# Reviewing nanobody variants against a MarR-type protein

The nanobody covered a mostly helical surface of an HTH marR-type domain-containing protein from Bacillales. The site took in neighbouring helices and a short loop, and mixed charged side chains with nonpolar ones.

Target sequence: MKAEERLGVLLWFRLSRFYNRSIRETNQHLKKWNVSAAQFDVLVQIGGNDHLTQQELGNKLFVTKGNVTQLLNKMEQLDWIQREQEGTTKYISLTEKGKVLSEEIVPPQETFQAEQFDKLNRKEQKQLLELLKKLQ

Starting nanobody sequence: QLQLVESGGGLVQPGGSLRLSCAASGFSISWFVMAWVRQPHGKGLEYIATIRYAIGKTYYSDSVKGRFTISRDNAKNTLYLQMNSLKPEDTAMYYCARLQYYTDIEDLYKGQGTQVTVSS

Predicted structure:
């Protein structure tokens, strides 16, 4: 491996390990509500957007697109989400049960997510955010 | 067409009160977590209060907790901020916003704002 490539390879490795550990811990944290990290992602993406199609929602999620249909079908069966037809297009939204569930889960999950960065001070967190934005 | 229109700002003495209103159109505030954010002159935006869309659970920054109350009237599609015991450091432009997860505060959908000035 070329010496000038070593830093980029290490960065890729460190980001991957941080993310994988964070996802594993997130699933453990969400178990008390019997919600997976993928289901949580759906709840927050729908709750922050008007009238999402399944395709638009899938583009916002971290799960593979091959699993999006199964994920949404399960959540619809649980009465957390609903689909509404408008012309030839189906839109996805939270049910009243889904909204109540989101209110219970999202605040403690946000605290948990923020705590993953507690080893960095406020200035370091801002710098990291700016660097990550450059990579988008 | 989406629109948020803040009103109710003005000049007030320390210790005074104001009630801000935010009329929403083009969407239902019951679908979103709604927030008040403020920008003191020469400083960045900061969250001060949020209200969630179902039960309406509220959250406040430490700087306003106990003095400010966020509320809403879903039938009128209007968000409110009751501000009591106002201090000079509360002087800022106040915006209502739709909170969207994983979105920077600068990029949230906000109205044009209403100025609150606390001065003798």
């Amino acid at each position: 491996m070329k010496a000038e490539e070593r830093l980029g390879v290490l960065l890729w490795f460190r980001l991957s390990r941080f993310y994988n550990r964070s996802i594993r811990e997130t699933n453990q944290h969400l178990k008390k509500w019997n919600v997976s990290a993928a289901q949580f992602d759906v709840l927050v993406q729908i709750g922050g957007n008007d009238h999402l199609t399944q395709q638009e929602l899938g583009n916002k999620l971290f799960v593979t697109k091959g699993n999006v249909t199964q994920l949404l079908n399960k959540m619809e069966q649980l009465d957390w989400i609903q689909r509404e037809q408008e012309g030839t297009t189906k839109y996805i939204s939270l049910t009243e049960k889904g909204k109540v569930l989101s209110e219970e889960i999202v605040p403690p999950q946000e605290t948990f997510q923020a705590e993953q960065f507690d080893k960095l001070n406020r200035k370091e967190q801002k710098q990291l955010l700016e660097l990550l934005k450059k990579l988008q | 067409q989406l629109q948020l229109v803040e009103s109710g700002g003005g000049l007030v003495q320390p210790g005074g009160s104001l009630r801000l209103s935010c009329a929403a159109s083009g969407f239902s505030i019951s679908w979103f977590v709604m927030a008040w954010v403020r920008q003191p002159h020469g400083k960045g935006l900061e969250y001060i209060a949020t209200i969630r869309y179902a039960i309406g659970k509220t959250y406040y920054s430490d700087s306003v907790k106990g003095r400010f109350t966020i509320s809403r009237d879903n039938a009128k599609n209007t968000l409110y901020l009751q501000m009591n015991s106002l201090k000079p450091e509360d002087t800022a432009m106040y915006y209502c916003a739709r909170l969207q997860y994983y979105t920077d505060i600068e990029d949230l959908y906000k109205g044009q704002g209403t100025q609150v000035t606390v001065s003798s």

Every structure and every effect on binding described here was computed rather than measured. Numbering runs sequentially along each chain and follows no antibody scheme. Each variant carried substitutions in the binder and was compared with its parent, the best design so far, called the incumbent.

## 1. W31S, F32Y and K57N

Binder W31 rested on target S93, binder F32 covered the target loop of G48, N49 and D50, and binder K57 grazed target E103. One would expect this variant to bind about as tightly as the starting design, which stayed the incumbent. S31 only brushed target G47 and K99, Y32 kept target G48 and D50, and N57 remained peripheral.

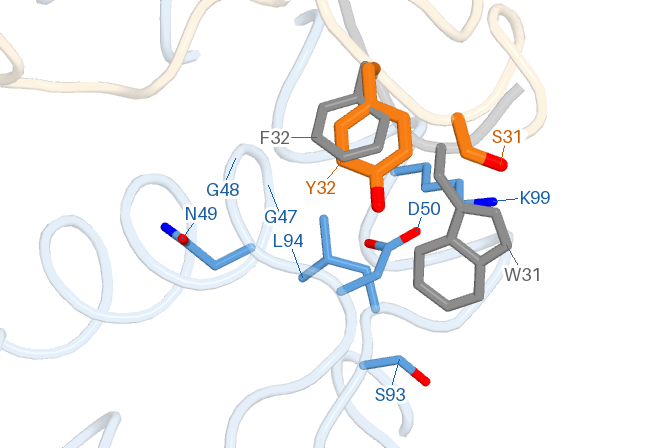
F32Y and W31S near target G48, N49, D50 and S93, with old side chains gray, new ones orange and target residues blue. Dashes in these pictures mark polar contacts in a single prediction; some don't hold up in repeat predictions, and the text doesn't count them.

## 2. Y53N

Binder Y53 lay against target G47, L94 and K99 and hydrogen-bonded to target S102. Carrying Y53N, the binder formed a weaker predicted interaction than the incumbent, and the substitution was dropped. The variant could not be placed reliably, but asparagine was probably too small to replace the ring's packing.

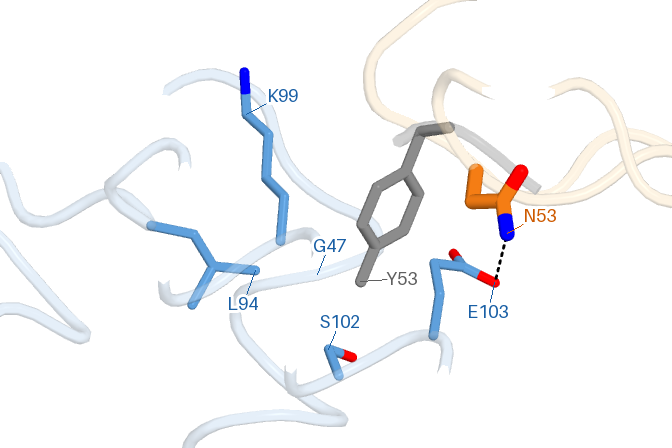
Y53N beside target G47, L94, K99 and S102.

## 3. D104S

Binder D104 formed a salt bridge with target K133. D104S left the nanobody a weaker predicted binder and was not kept. No dependable structure emerged, though the loss of the charge pair was the likely cause.

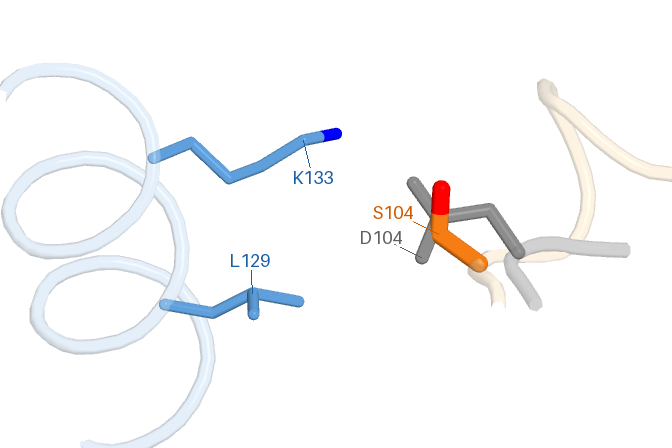
D104S beside target L129 and K133.

## 4. A54V, Q100N and D104E

Binder A54 touched target K99 and E103, with a backbone hydrogen bond to the latter. Binder Q100 hydrogen-bonded to target N49, and binder D104 paired with target K133. Computationally, the variant bound less favorably than the incumbent and was set aside. Its position was uncertain, and no single substitution could be blamed.

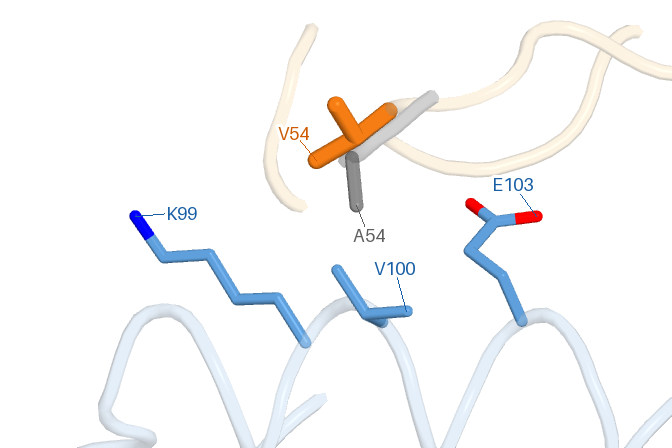
A54V beside target K99, V100 and E103.

## 5. I55Y and Y101W

Binder I55 made a backbone hydrogen bond to target E103, while binder Y101 nestled among target V44, V106 and E110. One would expect this variant to bind more weakly than the incumbent, which was retained. The new contacts were unresolved, but either larger side chain may have crowded the interface.

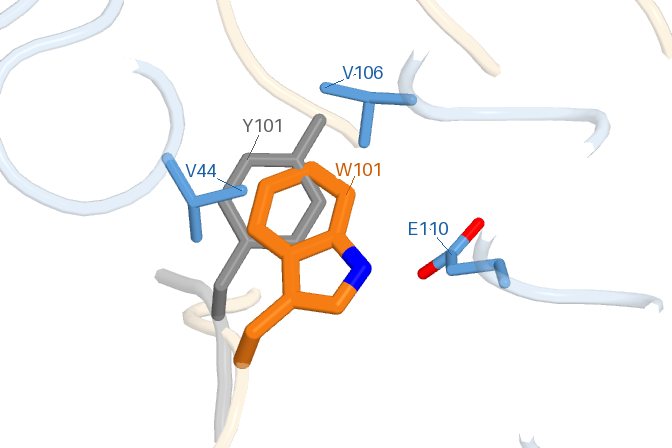
Y101W beside target V44, V106 and E110.

## 6. L99F, Y101M and Y102P

Binder L99 skimmed target G48, Y101 lay on target V44, V106 and E110, and Y102 hydrogen-bonded to target Q113. With these substitutions, the modelled interaction was far weaker than the incumbent's, and none was kept. No trustworthy arrangement was found. Removing adjacent rings may have cost packing, and proline may have distorted the binder loop.

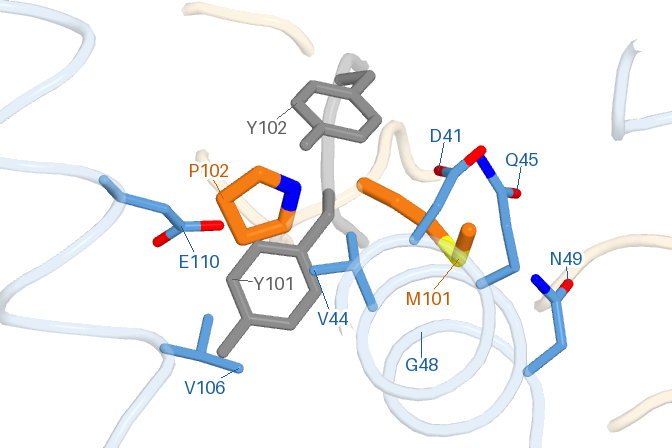
Y101M and Y102P near target D41, V44, Q45, V106 and E110.

## 7. S30Y, F32H and G56N

Binder S30 had no consistent partner, F32 covered target G48, N49 and D50, and G56 just reached target E103. These substitutions left a weaker predicted binder and were discarded. Without a reliable structure, the cause stayed open.

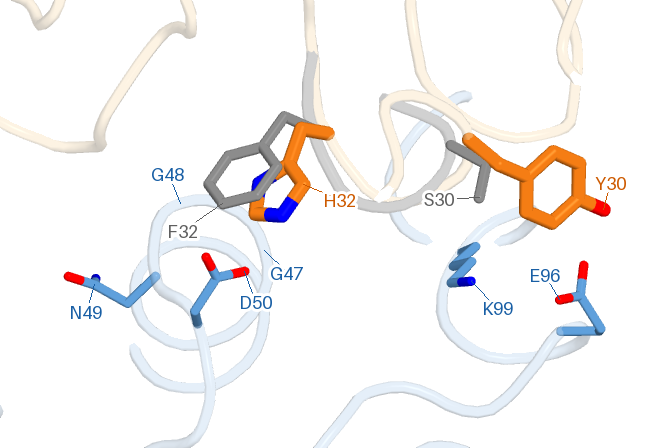
F32H and S30Y, overlaid on the incumbent's pose, near target G48, N49, D50 and K99.

## 8. R52Y

Binder R52 hydrogen-bonded to target S102 and leaned on target E103. Computationally, the R52Y variant bound more favorably than the incumbent and replaced it. Y52 lay against target E103 and P107, and binder K57 also settled onto E103. Binder A54 lost its packing on that glutamate, and binder R98 its salt bridge with target D50. Aromatic rings pack well against proline, which may have outweighed those losses.

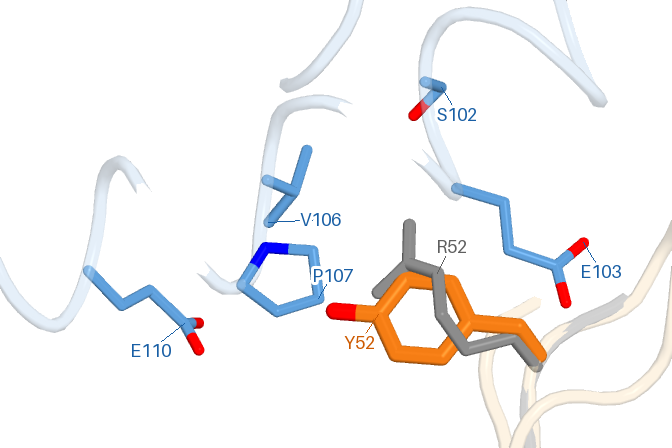
R52Y beside target S102, E103, V106 and P107.

## 9. K57N

Binder K57 now rested on target E103 and made a backbone hydrogen bond to it. One would expect the K57N variant to bind about as tightly as the incumbent, which stayed. N57 kept both contacts and added a side-chain hydrogen bond to the same glutamate, perhaps only repaying the cost of displacing water.

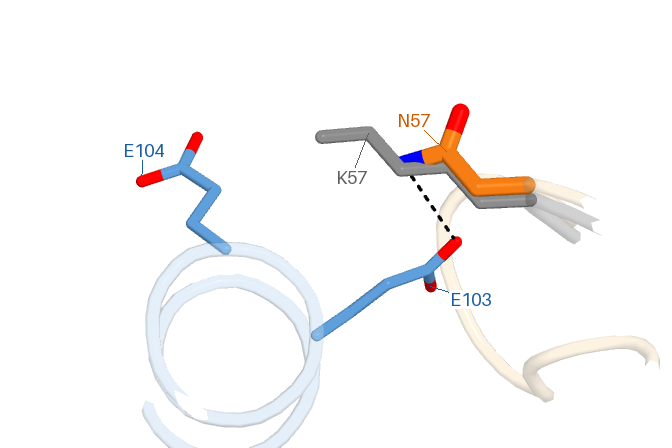
K57N beside target E103 and E104.

## 10. Q100G

Binder Q100 hydrogen-bonded to target N49. Carrying Q100G, the binder formed a predicted interaction that roughly matched the incumbent's, and the substitution was not adopted. G100 had no lasting contact, while binder Y53 gained packing on target S102. The lost bond was apparently either minor or compensated.

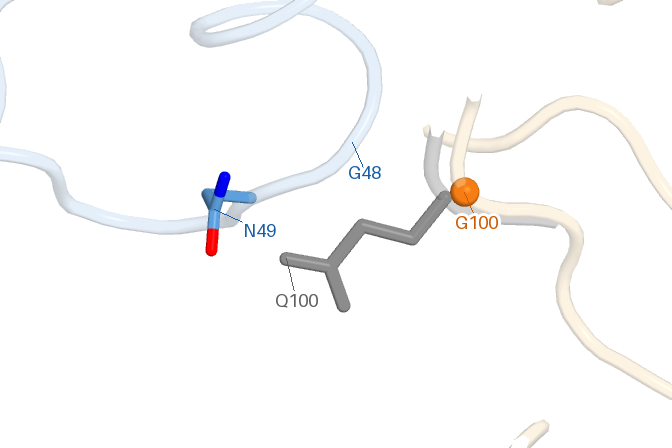
Q100G beside target G48 and N49.

## 11. W31N and Q100N

In the incumbent, W31 lay on target D50 and Q100 bonded to target N49. The pair left the nanobody a stronger predicted binder and was carried forward. N31 hydrogen-bonded to target K99, and the shorter N100 sat against target G48 and bonded to its backbone. Binder Y102 gained a hydrogen bond to target D41 and packing on target Q45, and binder Y53 gained packing on target S102. The binder loops may have seated better, though neither substitution was isolated.

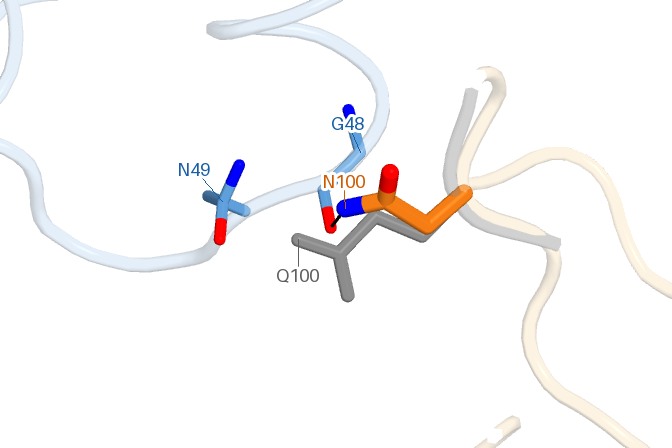
Q100N beside target G48 and N49.

## 12. A54G and D104E

Binder A54 touched target K99 and V100 and made a backbone bond to target E103, while binder D104 paired with target K133. Computationally, the variant bound less favorably than the incumbent and was dropped. The backbone bond and salt bridge survived, but G54 lost the packing. The missing methyl group or added flexibility was a plausible, unproven cause.

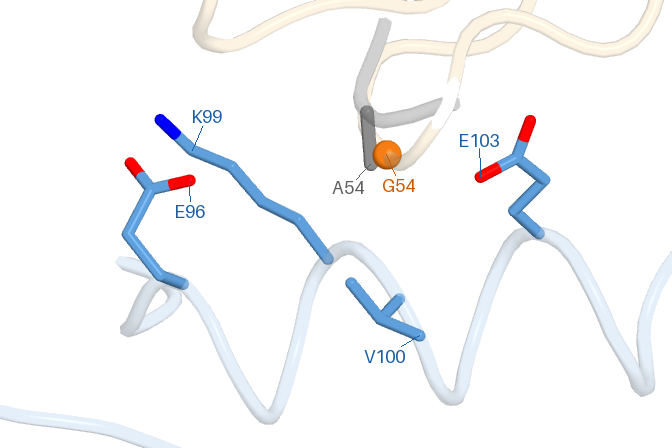
A54G beside target K99, V100 and E103.

## 13. F27Q and Y53H

Binder F27 brushed target D50, and binder Y53 rested on target K99 and S102. One would expect this variant to bind about as tightly as the incumbent, which remained. Q27 hydrogen-bonded to target D50 and H51, while H53 kept only target K99. Binder L2, R98 and Y102 gained contacts, but binder F32 lost target G48 and N49. Gains and losses may have cancelled.

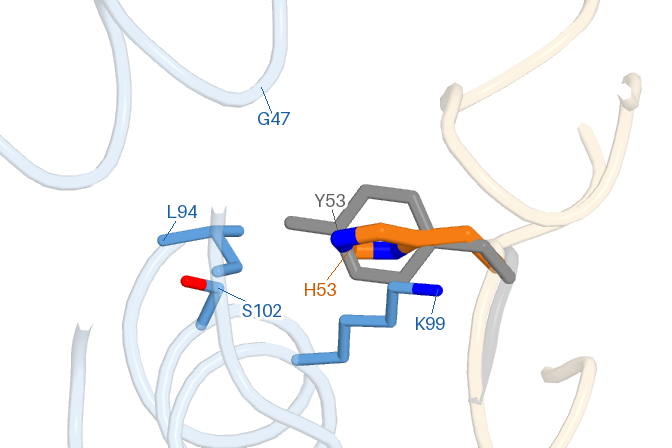
Y53H beside target G47, L94, K99 and S102.

## 14. L99F, N100S and Y101F

Binder L99 grazed target G48, whose backbone bonded to binder N100. Binder Y101 contacted target F40, V44, V106 and E110 and hydrogen-bonded to target Q113. With these substitutions, the predicted interaction was weaker than the incumbent's, and none was retained. F99 and S100 made only glancing contacts, F101 kept just target V44 and E110, and binder F32 lost target G48. Lost hydrogen bonds and packing probably both contributed.

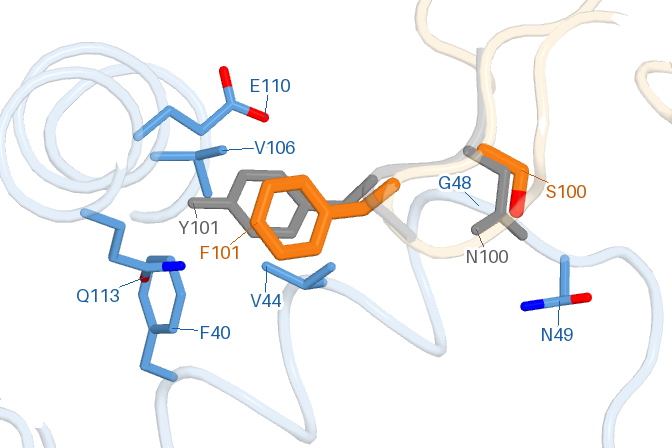
Y101F and N100S near target V44, G48, E110 and Q113.

## 15. A54V and N100P

Binder A54 sat against target K99 and V100, and binder N100 bonded to the backbone of target G48. These substitutions left a far weaker predicted binder and were rejected. V54 kept alanine's contacts, while P100 still touched target G48 but lost the bond. Binder Y53 gained a bond to target G47, and binder R98 a salt bridge with target D50, so the contacts explained the large drop poorly. Strain from proline or crowding by valine was possible.

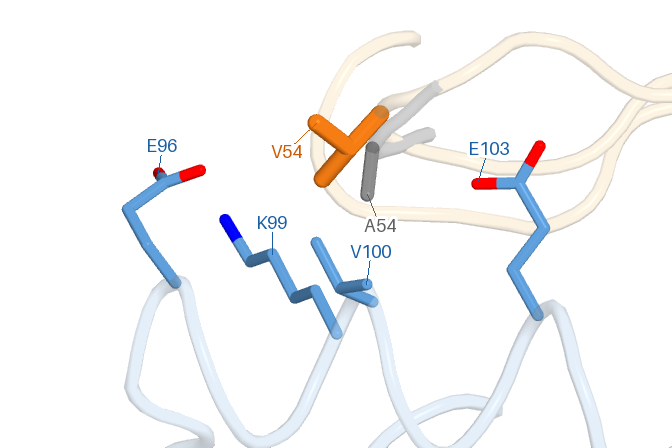
A54V beside target E96, K99, V100 and E103.

## 16. K57N, L99Y and D104E

Binder K57 engaged target E103, L99 scarcely reached target G48, and D104 paired with target K133. Computationally, the variant bound more favorably than the incumbent and succeeded it. N57 added a hydrogen bond to target E103, Y99 bonded to target E110, and the longer binder E104 added packing to its salt bridge. Since K57N alone had been neutral in an earlier background, the other substitutions were likelier contributors, but their shares were unknown.

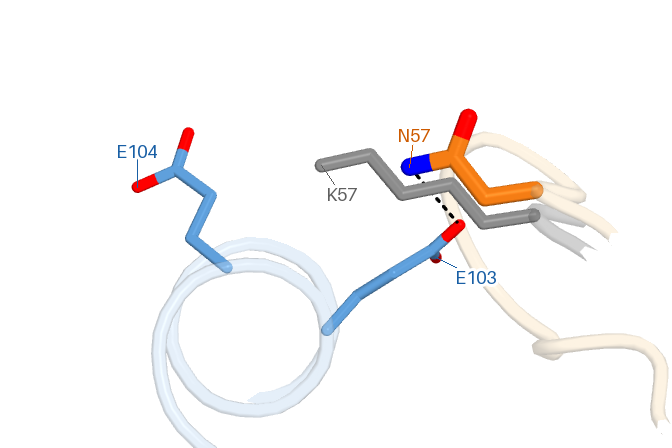
K57N beside target E103 and E104.

## 17. F32N, Y53S and Y102I

Binder F32 covered target G48, N49 and D50, and binder Y53 lay on target K99. Binder Y102 bonded to target D41 and contacted target V44, Q45 and F62. One would expect this variant to bind far more weakly than the incumbent, which stood. N32 lost steady contact, S53 only skimmed target E103, and I102 kept only target F62. Binder N57 also lost its side-chain bond to target E103. The combined loss of aromatic packing was the likely reason.

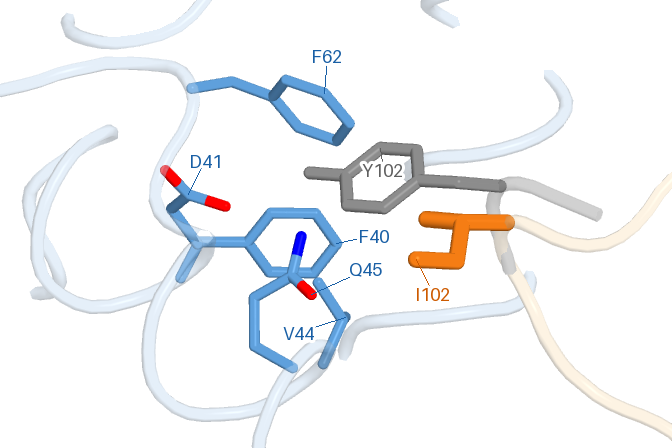
Y102I beside target D41, V44, Q45 and F62.

## 18. Y53D, Y99D and Y102S

Binder Y53 touched target K99, Y99 bonded to target E110, and Y102 engaged target D41, V44, Q45 and F62. Carrying these substitutions, the binder formed a far weaker predicted interaction, and the incumbent stayed. The variant could not be positioned with confidence. Besides removing rings, it may have brought negative charge too near target E103 and E110.

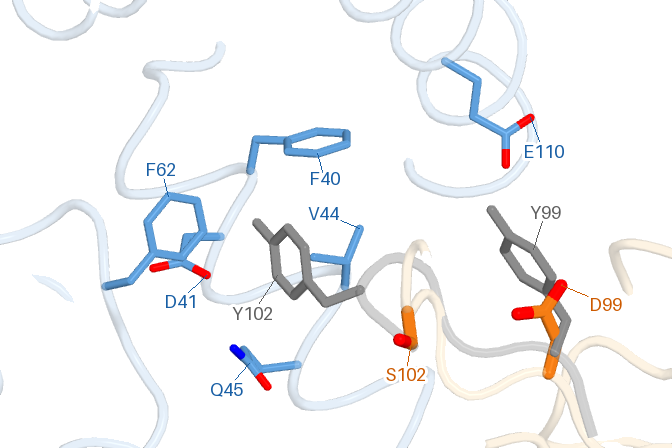
Y102S and Y99D, overlaid on the incumbent's pose, near target D41, V44, F62 and E110.

## What the predictions favored

The best design was variant 16, which carried W31N, R52Y, K57N, L99Y, Q100N and D104E. It was predicted to bind far better than the start, with moderate confidence in the modelled interface.

Final nanobody sequence: QLQLVESGGGLVQPGGSLRLSCAASGFSISNFVMAWVRQPHGKGLEYIATIYYAIGNTYYSDSVKGRFTISRDNAKNTLYLQMNSLKPEDTAMYYCARYNYYTEIEDLYKGQGTQVTVSS

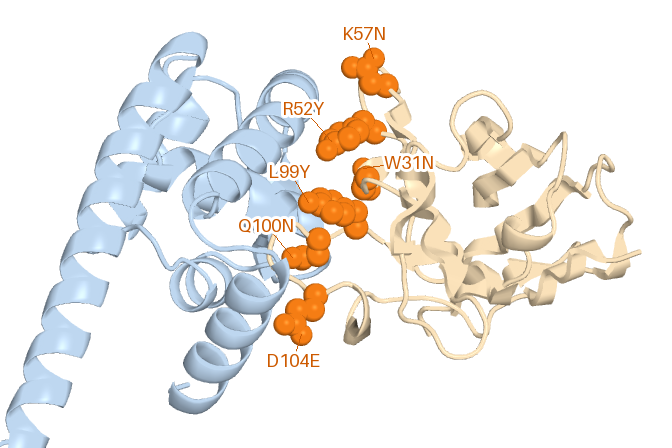
The final complex, with the target pale blue, the binder pale orange and side chains that differ from the start as orange spheres.

The predictions favored aromatic side chains across the target's helices. Binder Y101 and Y102 covered the patch around target V44 while hydrogen-bonding to target Q113 and D41, a double role suited to tyrosine. Binder Y52, against target E103, V106 and P107, was the only gain traced to a single substitution. Binder position 53 appeared to need a ring against target K99, and position 32 one over the target loop. Histidine at 53 and tyrosine at 32 were tolerated in combination with other substitutions.

Around these rings, the predictions favored matched polar partners. Binder residues 54 to 57 held target E103 through backbone hydrogen bonds, and an acidic side chain at binder 104 paired with target K133. Asparagines at binder 31 and 100 and tyrosine at 99 bonded to target K99, G48 and E110 respectively, although each arrived with other substitutions.

The predictions argued against neutralizing binder 104 or trading the interface rings for small polar or acidic residues. Every variant that replaced binder A54 or Y101, or put proline at binder 100 or 102, also fared worse, though none of those substitutions was tested alone.